# Mutating a nanobody against a DUF5678 protein

The target is a DUF5678 domain-containing protein from Planctomycetota.

Target sequence: MNMQEFLKNRQQFCPDELAKYAGKFVAWSPDGSRILASDDDEFRLDATIKASGHDPADVLVSFVPYPDEVILGGGGIVE

Starting nanobody, numbered sequentially along the chain: QVQLVETGGGLVQAGGSLRLSCAASGNTSGIAFMGWYRQAPGKQRELVAAIDTEGETLYADSVQGRFTISRDNAKNAVYLQMNSLTPEDTAVYFCNAEKIRYTGRLYLNSYWGQGTQVTVSS

A model of the two together, with the target as the first chain:
């Protein structure tokens, strides 16, 4: 995985499109440019990841917070 | 959980310099990237600079050659030296940490500071 490429592409992913996945886990393509799969249960992602031609063990998975949730590390809920 | 604290923002004249600092605390093991994003009013948040644990850097085209990111591994801190500032650099600057954790699969968790205002007057 080229992590510089991943960061650059993921940063450019449209925030409004990402917000549609609120409350779900998303699997990122290795270059960070697209979402391969989403599910509210991260363990159900593997079939879709495999169908996209990727090894689930090499795919980064993120949780997308709900709108209006305080993002941890941003000074919201730290206790 | 990771907490990020930014310092160093402020008001500066065009052509001037500022240095931003960000320290990470809490459960910092597994942080793969630290960096800076910025958001100007009415615009989307954009990557400014990032640095990985091996010191490899990435810069936005608009800041290449003017900004320098560096990292203090002992303190889990990153710094952004901003030179030759222009009014177009005016924004809230956010520290970011990207943590990779393996517990049977790879998770990527993003953490953000509260932001620090940088204002560049003409």

The structures and binding effects described here, however plausible, are computed predictions rather than measurements.

## 1. E56D

Binder E56, in CDR2, only grazes target Q4. With E56D introduced, predicted affinity holds about steady, and the parent stays. The shorter aspartate grazes the same residue, so side-chain length probably matters little at this edge of the interface.

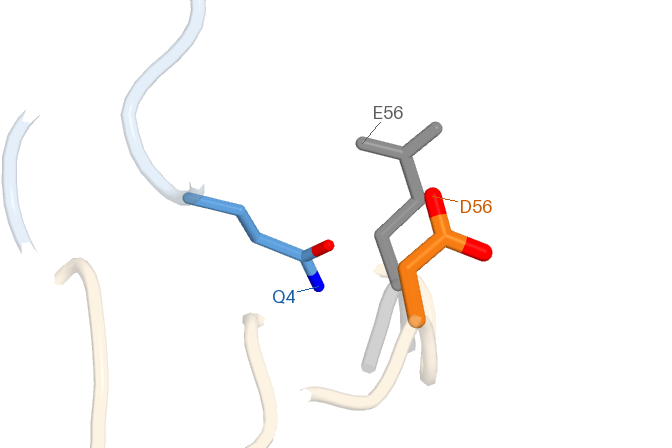
E56D beside target Q4, with the old side chain gray, the new one orange and the target residue blue. Dashes in these pictures mark polar contacts in a single prediction; the text counts only contacts that most of the models share.

## 2. N109D

Binder N109, in CDR3, has no stable contact with the target. The prediction for N109D is enhanced binding, and this mutant becomes the parent. Aspartate finds no steady partner either, while binder Y37 loses contact with target Q11 and binder S110 loses its hydrogen bond to target R10. The contacts do not explain the gain, though the added negative charge may contribute.

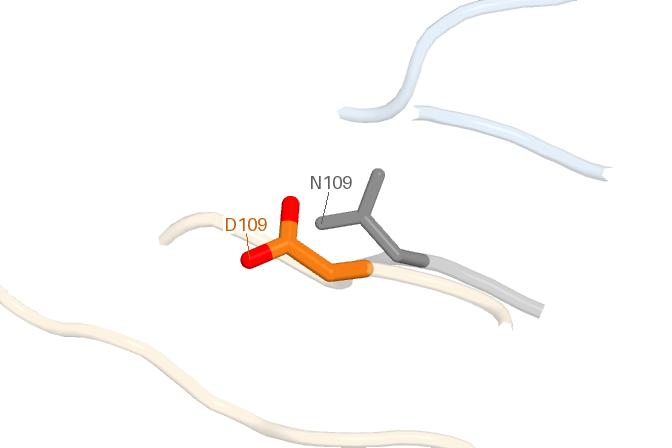
N109D, with no target residue close enough to draw.

## 3. E98D

Binder E98, in CDR3, forms a salt bridge with target R10. Under E98D, the interaction is expected to be disfavoured, so the parent stays. Aspartate only brushes target L7 and R10, and binder R105 loses its hydrogen bond to the backbone of target E42. The charge is unchanged, but with one methylene fewer it probably cannot reach the arginine well.

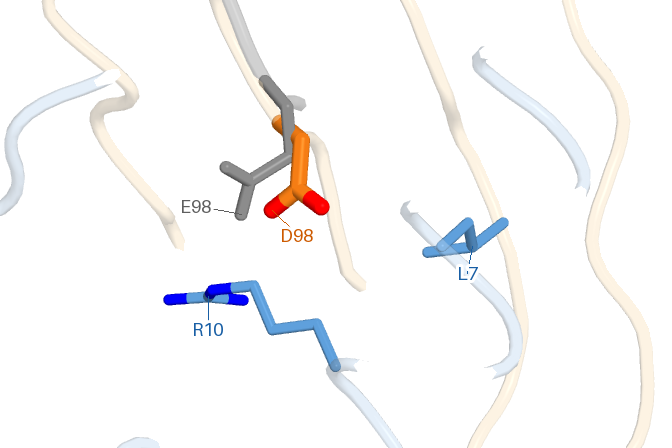
E98D with target L7 and R10.

## 4. E98L

The parent still has the salt bridge from its E98 to target R10. With E98L introduced, predicted affinity rises, and the mutation is carried forward.

Leucine rests against target R10 and Q11, and the binder shifts. Target Q11 gains contact with binder F33, and both its side chain and backbone hydrogen-bond to binder Y37. Binder R105 again loses its bond to target E42's backbone. Arginine and glutamine have hydrocarbon stems beneath their polar tips, and covering these, together with the new hydrogen bonds, plausibly outweighs the salt bridge.

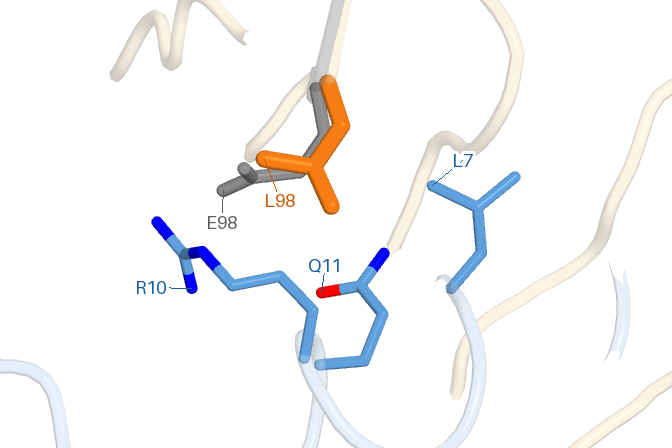
E98L with target L7, R10 and Q11, the old binder overlaid on the new pose.

## 5. F33I

Binder F33, in CDR1, lies against L7, K8 and Q11 on a target helix. F33I is predicted to reduce binding sharply and is dropped. Isoleucine touches target M3 and L7, the pose moves, and binder Y37 loses its hydrogen bonds to target Q11. Binder Q44 also slides from target D16 to P15. Isoleucine branches right beside the backbone, a shape that may seat the helix less favourably.

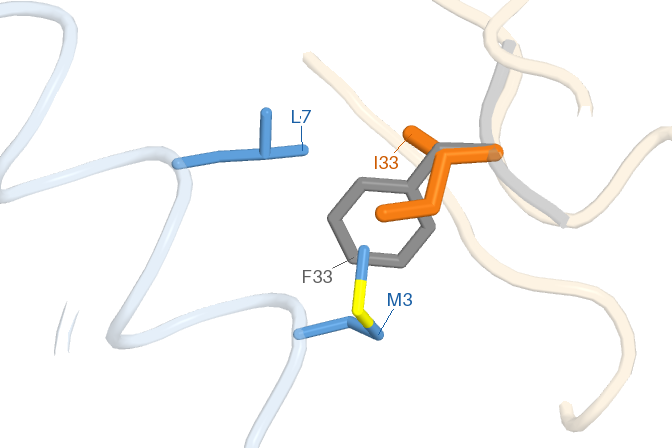
F33I with target M3 and L7, the old binder overlaid on the new pose.

## 6. E54K

Binder E54, in CDR2, makes no lasting target contact. Under E54K, the modelled interaction is disfavoured, and the parent is retained. Lysine also lacks a partner, yet binder A50, L98 and R105 lose contacts with target Q11, R10 and V59, respectively. The charge reversal may act at a distance, but no direct contact accounts for the result.

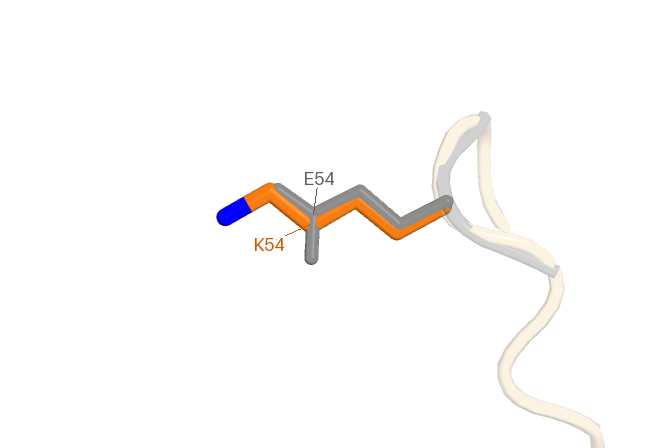
E54K, the old binder overlaid on the new pose, with no target residue near enough to draw.

## 7. Y107D

Binder Y107, in CDR3, hydrogen-bonds to target E42 and leans against target E42 and V61. With Y107D introduced, predicted affinity falls steeply, so tyrosine stays. The mutant cannot be placed reliably on the target. Aspartate removes the ring's broad surface and would bring a negative charge near a glutamate, and both changes are probably costly.

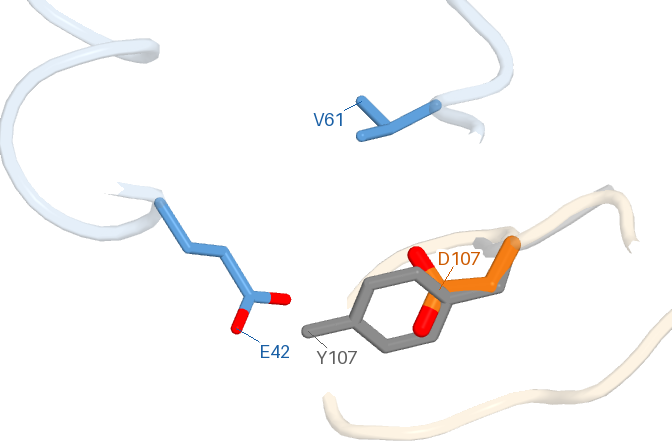
Y107D with target E42 and V61.

## 8. F33L

The parent's F33 still meets target L7, K8 and Q11. The prediction for F33L is enhanced binding, making this mutant the parent. Leucine keeps only the contact with target Q11, which binder L98 now ceases to touch. An aromatic ring therefore seems unnecessary. Leucine and isoleucine are isomers, so their opposite outcomes suggest that shape matters: like phenylalanine, leucine branches farther from the backbone.

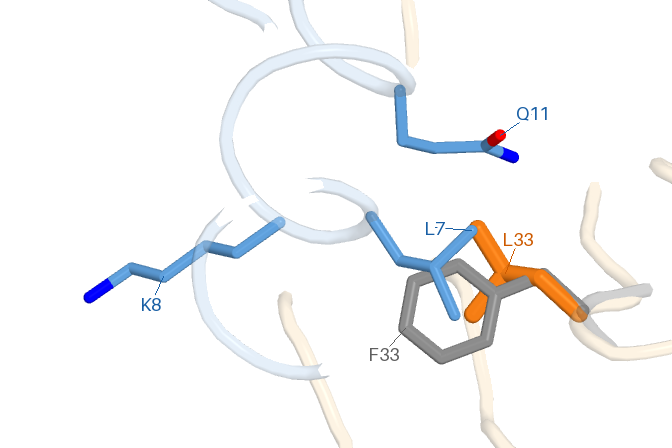
F33L with target L7, K8 and Q11.

## 9. Y111D

Binder Y111, at the end of CDR3, has no persistent target contact. Under Y111D, the interaction is expected to be essentially unaffected, and the parent stays. Aspartate makes no steady contact either, which probably explains why so large a chemical change is tolerated.

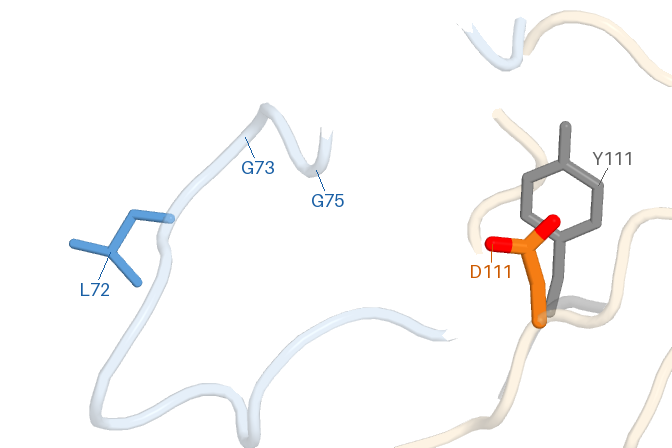
Y111D with target L72, G73 and G75.

## 10. D52N

Binder D52, in CDR2, lightly touches target Q4. With D52N introduced, computed affinity hardly moves, and the mutation is not kept. Asparagine does form a hydrogen bond to that glutamine. Such a bond may simply replace bonds to water, bringing little net benefit.

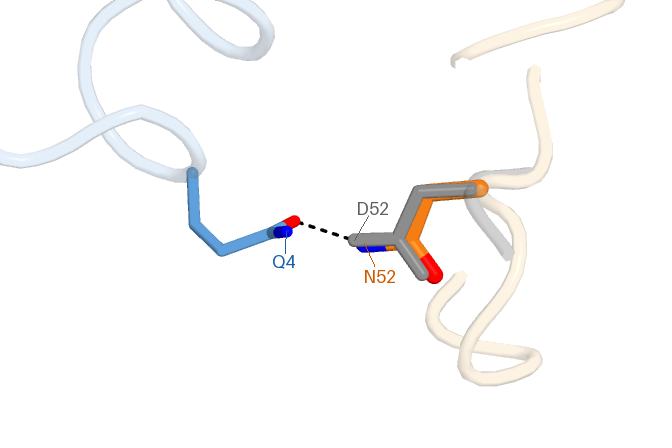
D52N with target Q4.

## 11. D109T

Binder D109, acquired earlier in CDR3, has no steady partner on the target. D109T is predicted to reduce binding, so aspartate remains. Threonine has no partner either, leaving the contacts uninformative. Aspartate fares better here than both neutral residues, asparagine and threonine, which suggests a role for its charge or an effect on loop shape.

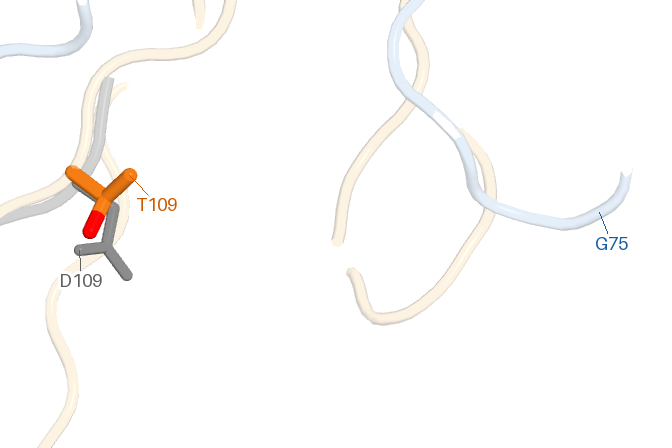
D109T with target G75.

## 12. L108F

Binder L108, in CDR3, nestles among target F6, R10 and L60, while its backbone hydrogen-bonds to target S62 and the backbone of target V61. Under L108F, the modelled interaction is strongly disfavoured, and leucine stays. No trustworthy bound arrangement emerges. The larger ring probably overfills the site and disrupts the backbone pairing.

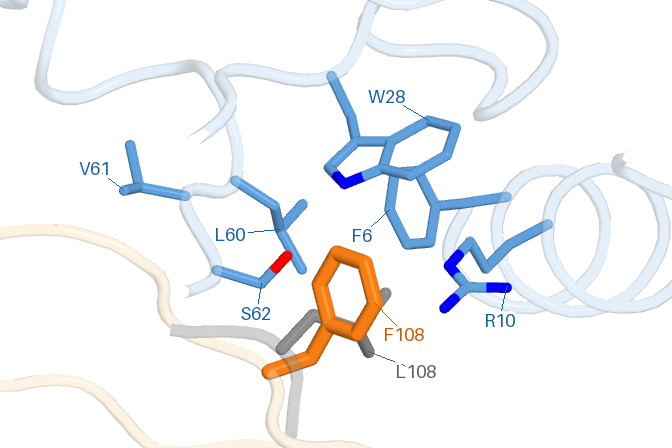
L108F with target F6, R10, W28, L60, V61 and S62.

## 13. L98I

Binder L98 now rests against target R10. With L98I introduced, predicted affinity falls, and the parent is unchanged. Isoleucine only skims target L7 and R10, binder A32 loses target L7, and binder I100 trades target M3 for L60. Aspartate also made only glancing contact here, so engaging the arginine firmly seems to matter more than hydrophobicity alone.

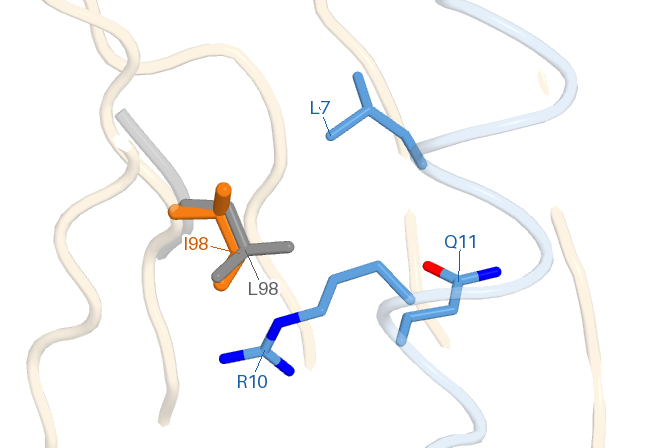
L98I with target L7, R10 and Q11.

## 14. Y111I

Binder Y111 remains without a lasting target contact. Y111I is predicted to do little to binding and is set aside. Isoleucine just brushes target G75. With aromatic, acidic and aliphatic residues faring alike, this position appears to contribute little.

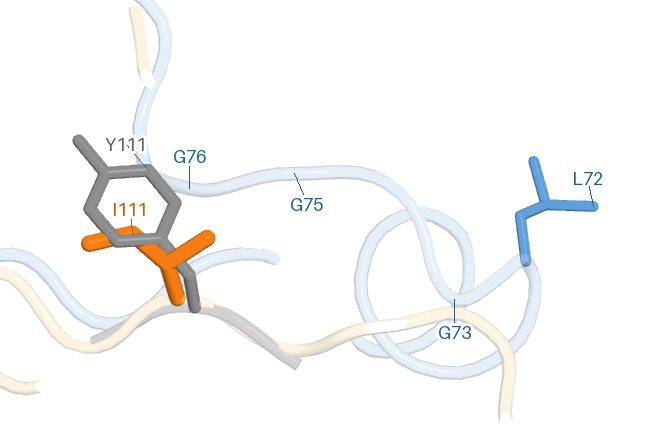
Y111I with target L72, G73, G75 and G76.

## 15. L108P

Binder L108 meets target F6, R10 and L60 through its side chain, and target V61 and S62 through its backbone. Under L108P, the interaction is expected to be heavily disfavoured, and the parent stays. The mutant has no dependable placement on the target. Proline lacks an amide hydrogen and restricts the backbone, so it probably spoils the pairing while also filling less of the site.

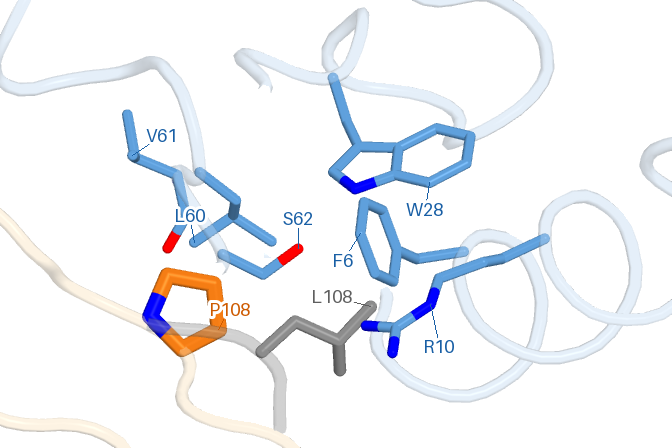
L108P with target F6, R10, W28, L60, V61 and S62.

## 16. I100F

Binder I100, in CDR3, sits against target M3. With I100F introduced, predicted affinity drops sharply, so isoleucine is retained. Phenylalanine reaches target M3, L7 and L60, and binder L33 gains contact with target L7, but binder R105 loses its hydrogen bond to the backbone of target V59. The extra contacts may reflect crowding that disturbs the rest of the loop.

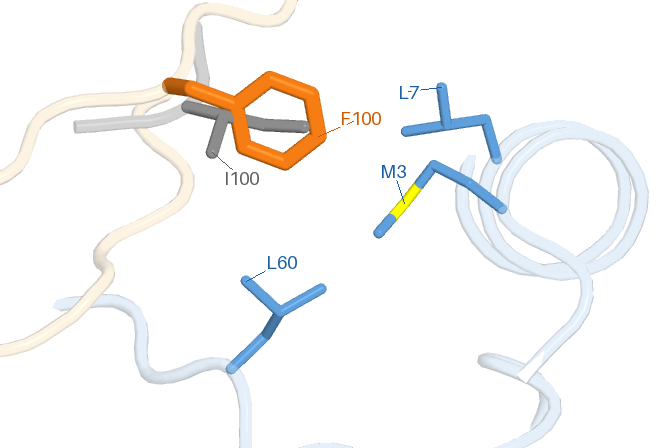
I100F with target M3, L7 and L60.

## 17. L58I

Binder L58, in CDR2, contacts target Q12. The prediction for L58I is roughly unchanged binding, and the parent stands. Isoleucine touches target K8 as well as Q12. These flexible side chains can probably accommodate either isomer.

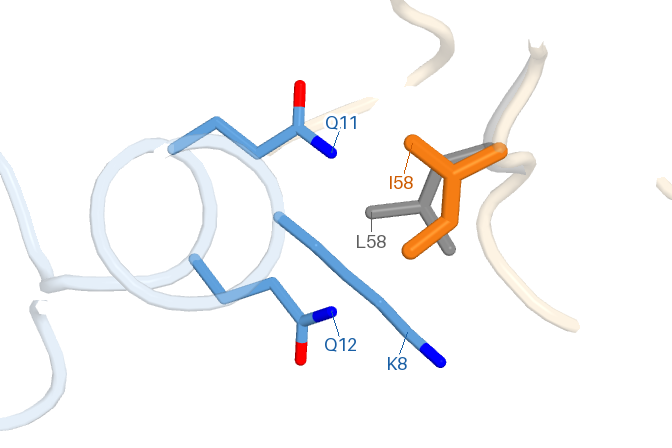
L58I with target K8, Q11 and Q12.

## What this target wants from a binder

The best design is F33L + E98L + N109D. It is predicted to bind far better than the starting nanobody, with a confidently modelled interface.

Final sequence: QVQLVETGGGLVQAGGSLRLSCAASGNTSGIALMGWYRQAPGKQRELVAAIDTEGETLYADSVQGRFTISRDNAKNAVYLQMNSLTPEDTAVYFCNALKIRYTGRLYLDSYWGQGTQVTVSS

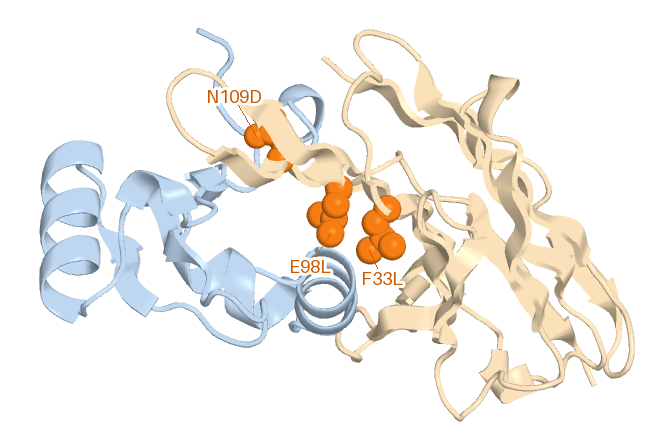
The final complex, with the target pale blue, the binder pale orange and the side chains of F33L + E98L + N109D as orange spheres.

The predictions favour a CDR3 that runs alongside the target's strand, with binder L106 and L108 bonding to the backbone of target V61. They favour leucine at binder position 108, against target F6, R10 and L60, and tyrosine at binder position 107, beside target E42. Binder R105 adds salt bridges to target E42 and D46, although no mutant tests its importance.

Facing the target helix that carries R10 and Q11, the predictions favour leucine at binder positions 33 and 98, with isoleucine at 100. The binder's framework also takes part, with Y37 and L47 meeting target Q11. Acidic residues are preferred at binder positions 54 and 109 despite making no steady contact, while 52, 56, 58 and 111 tolerate the substitutions tried.

The binder changes predicted to be worth avoiding are phenylalanine at 100 or 108, proline at 108, aspartate at 98 or 107, isoleucine at 33 or 98, lysine at 54 and threonine at 109. At the core of this interface, the predictions favour a well-fitting side chain over a larger one.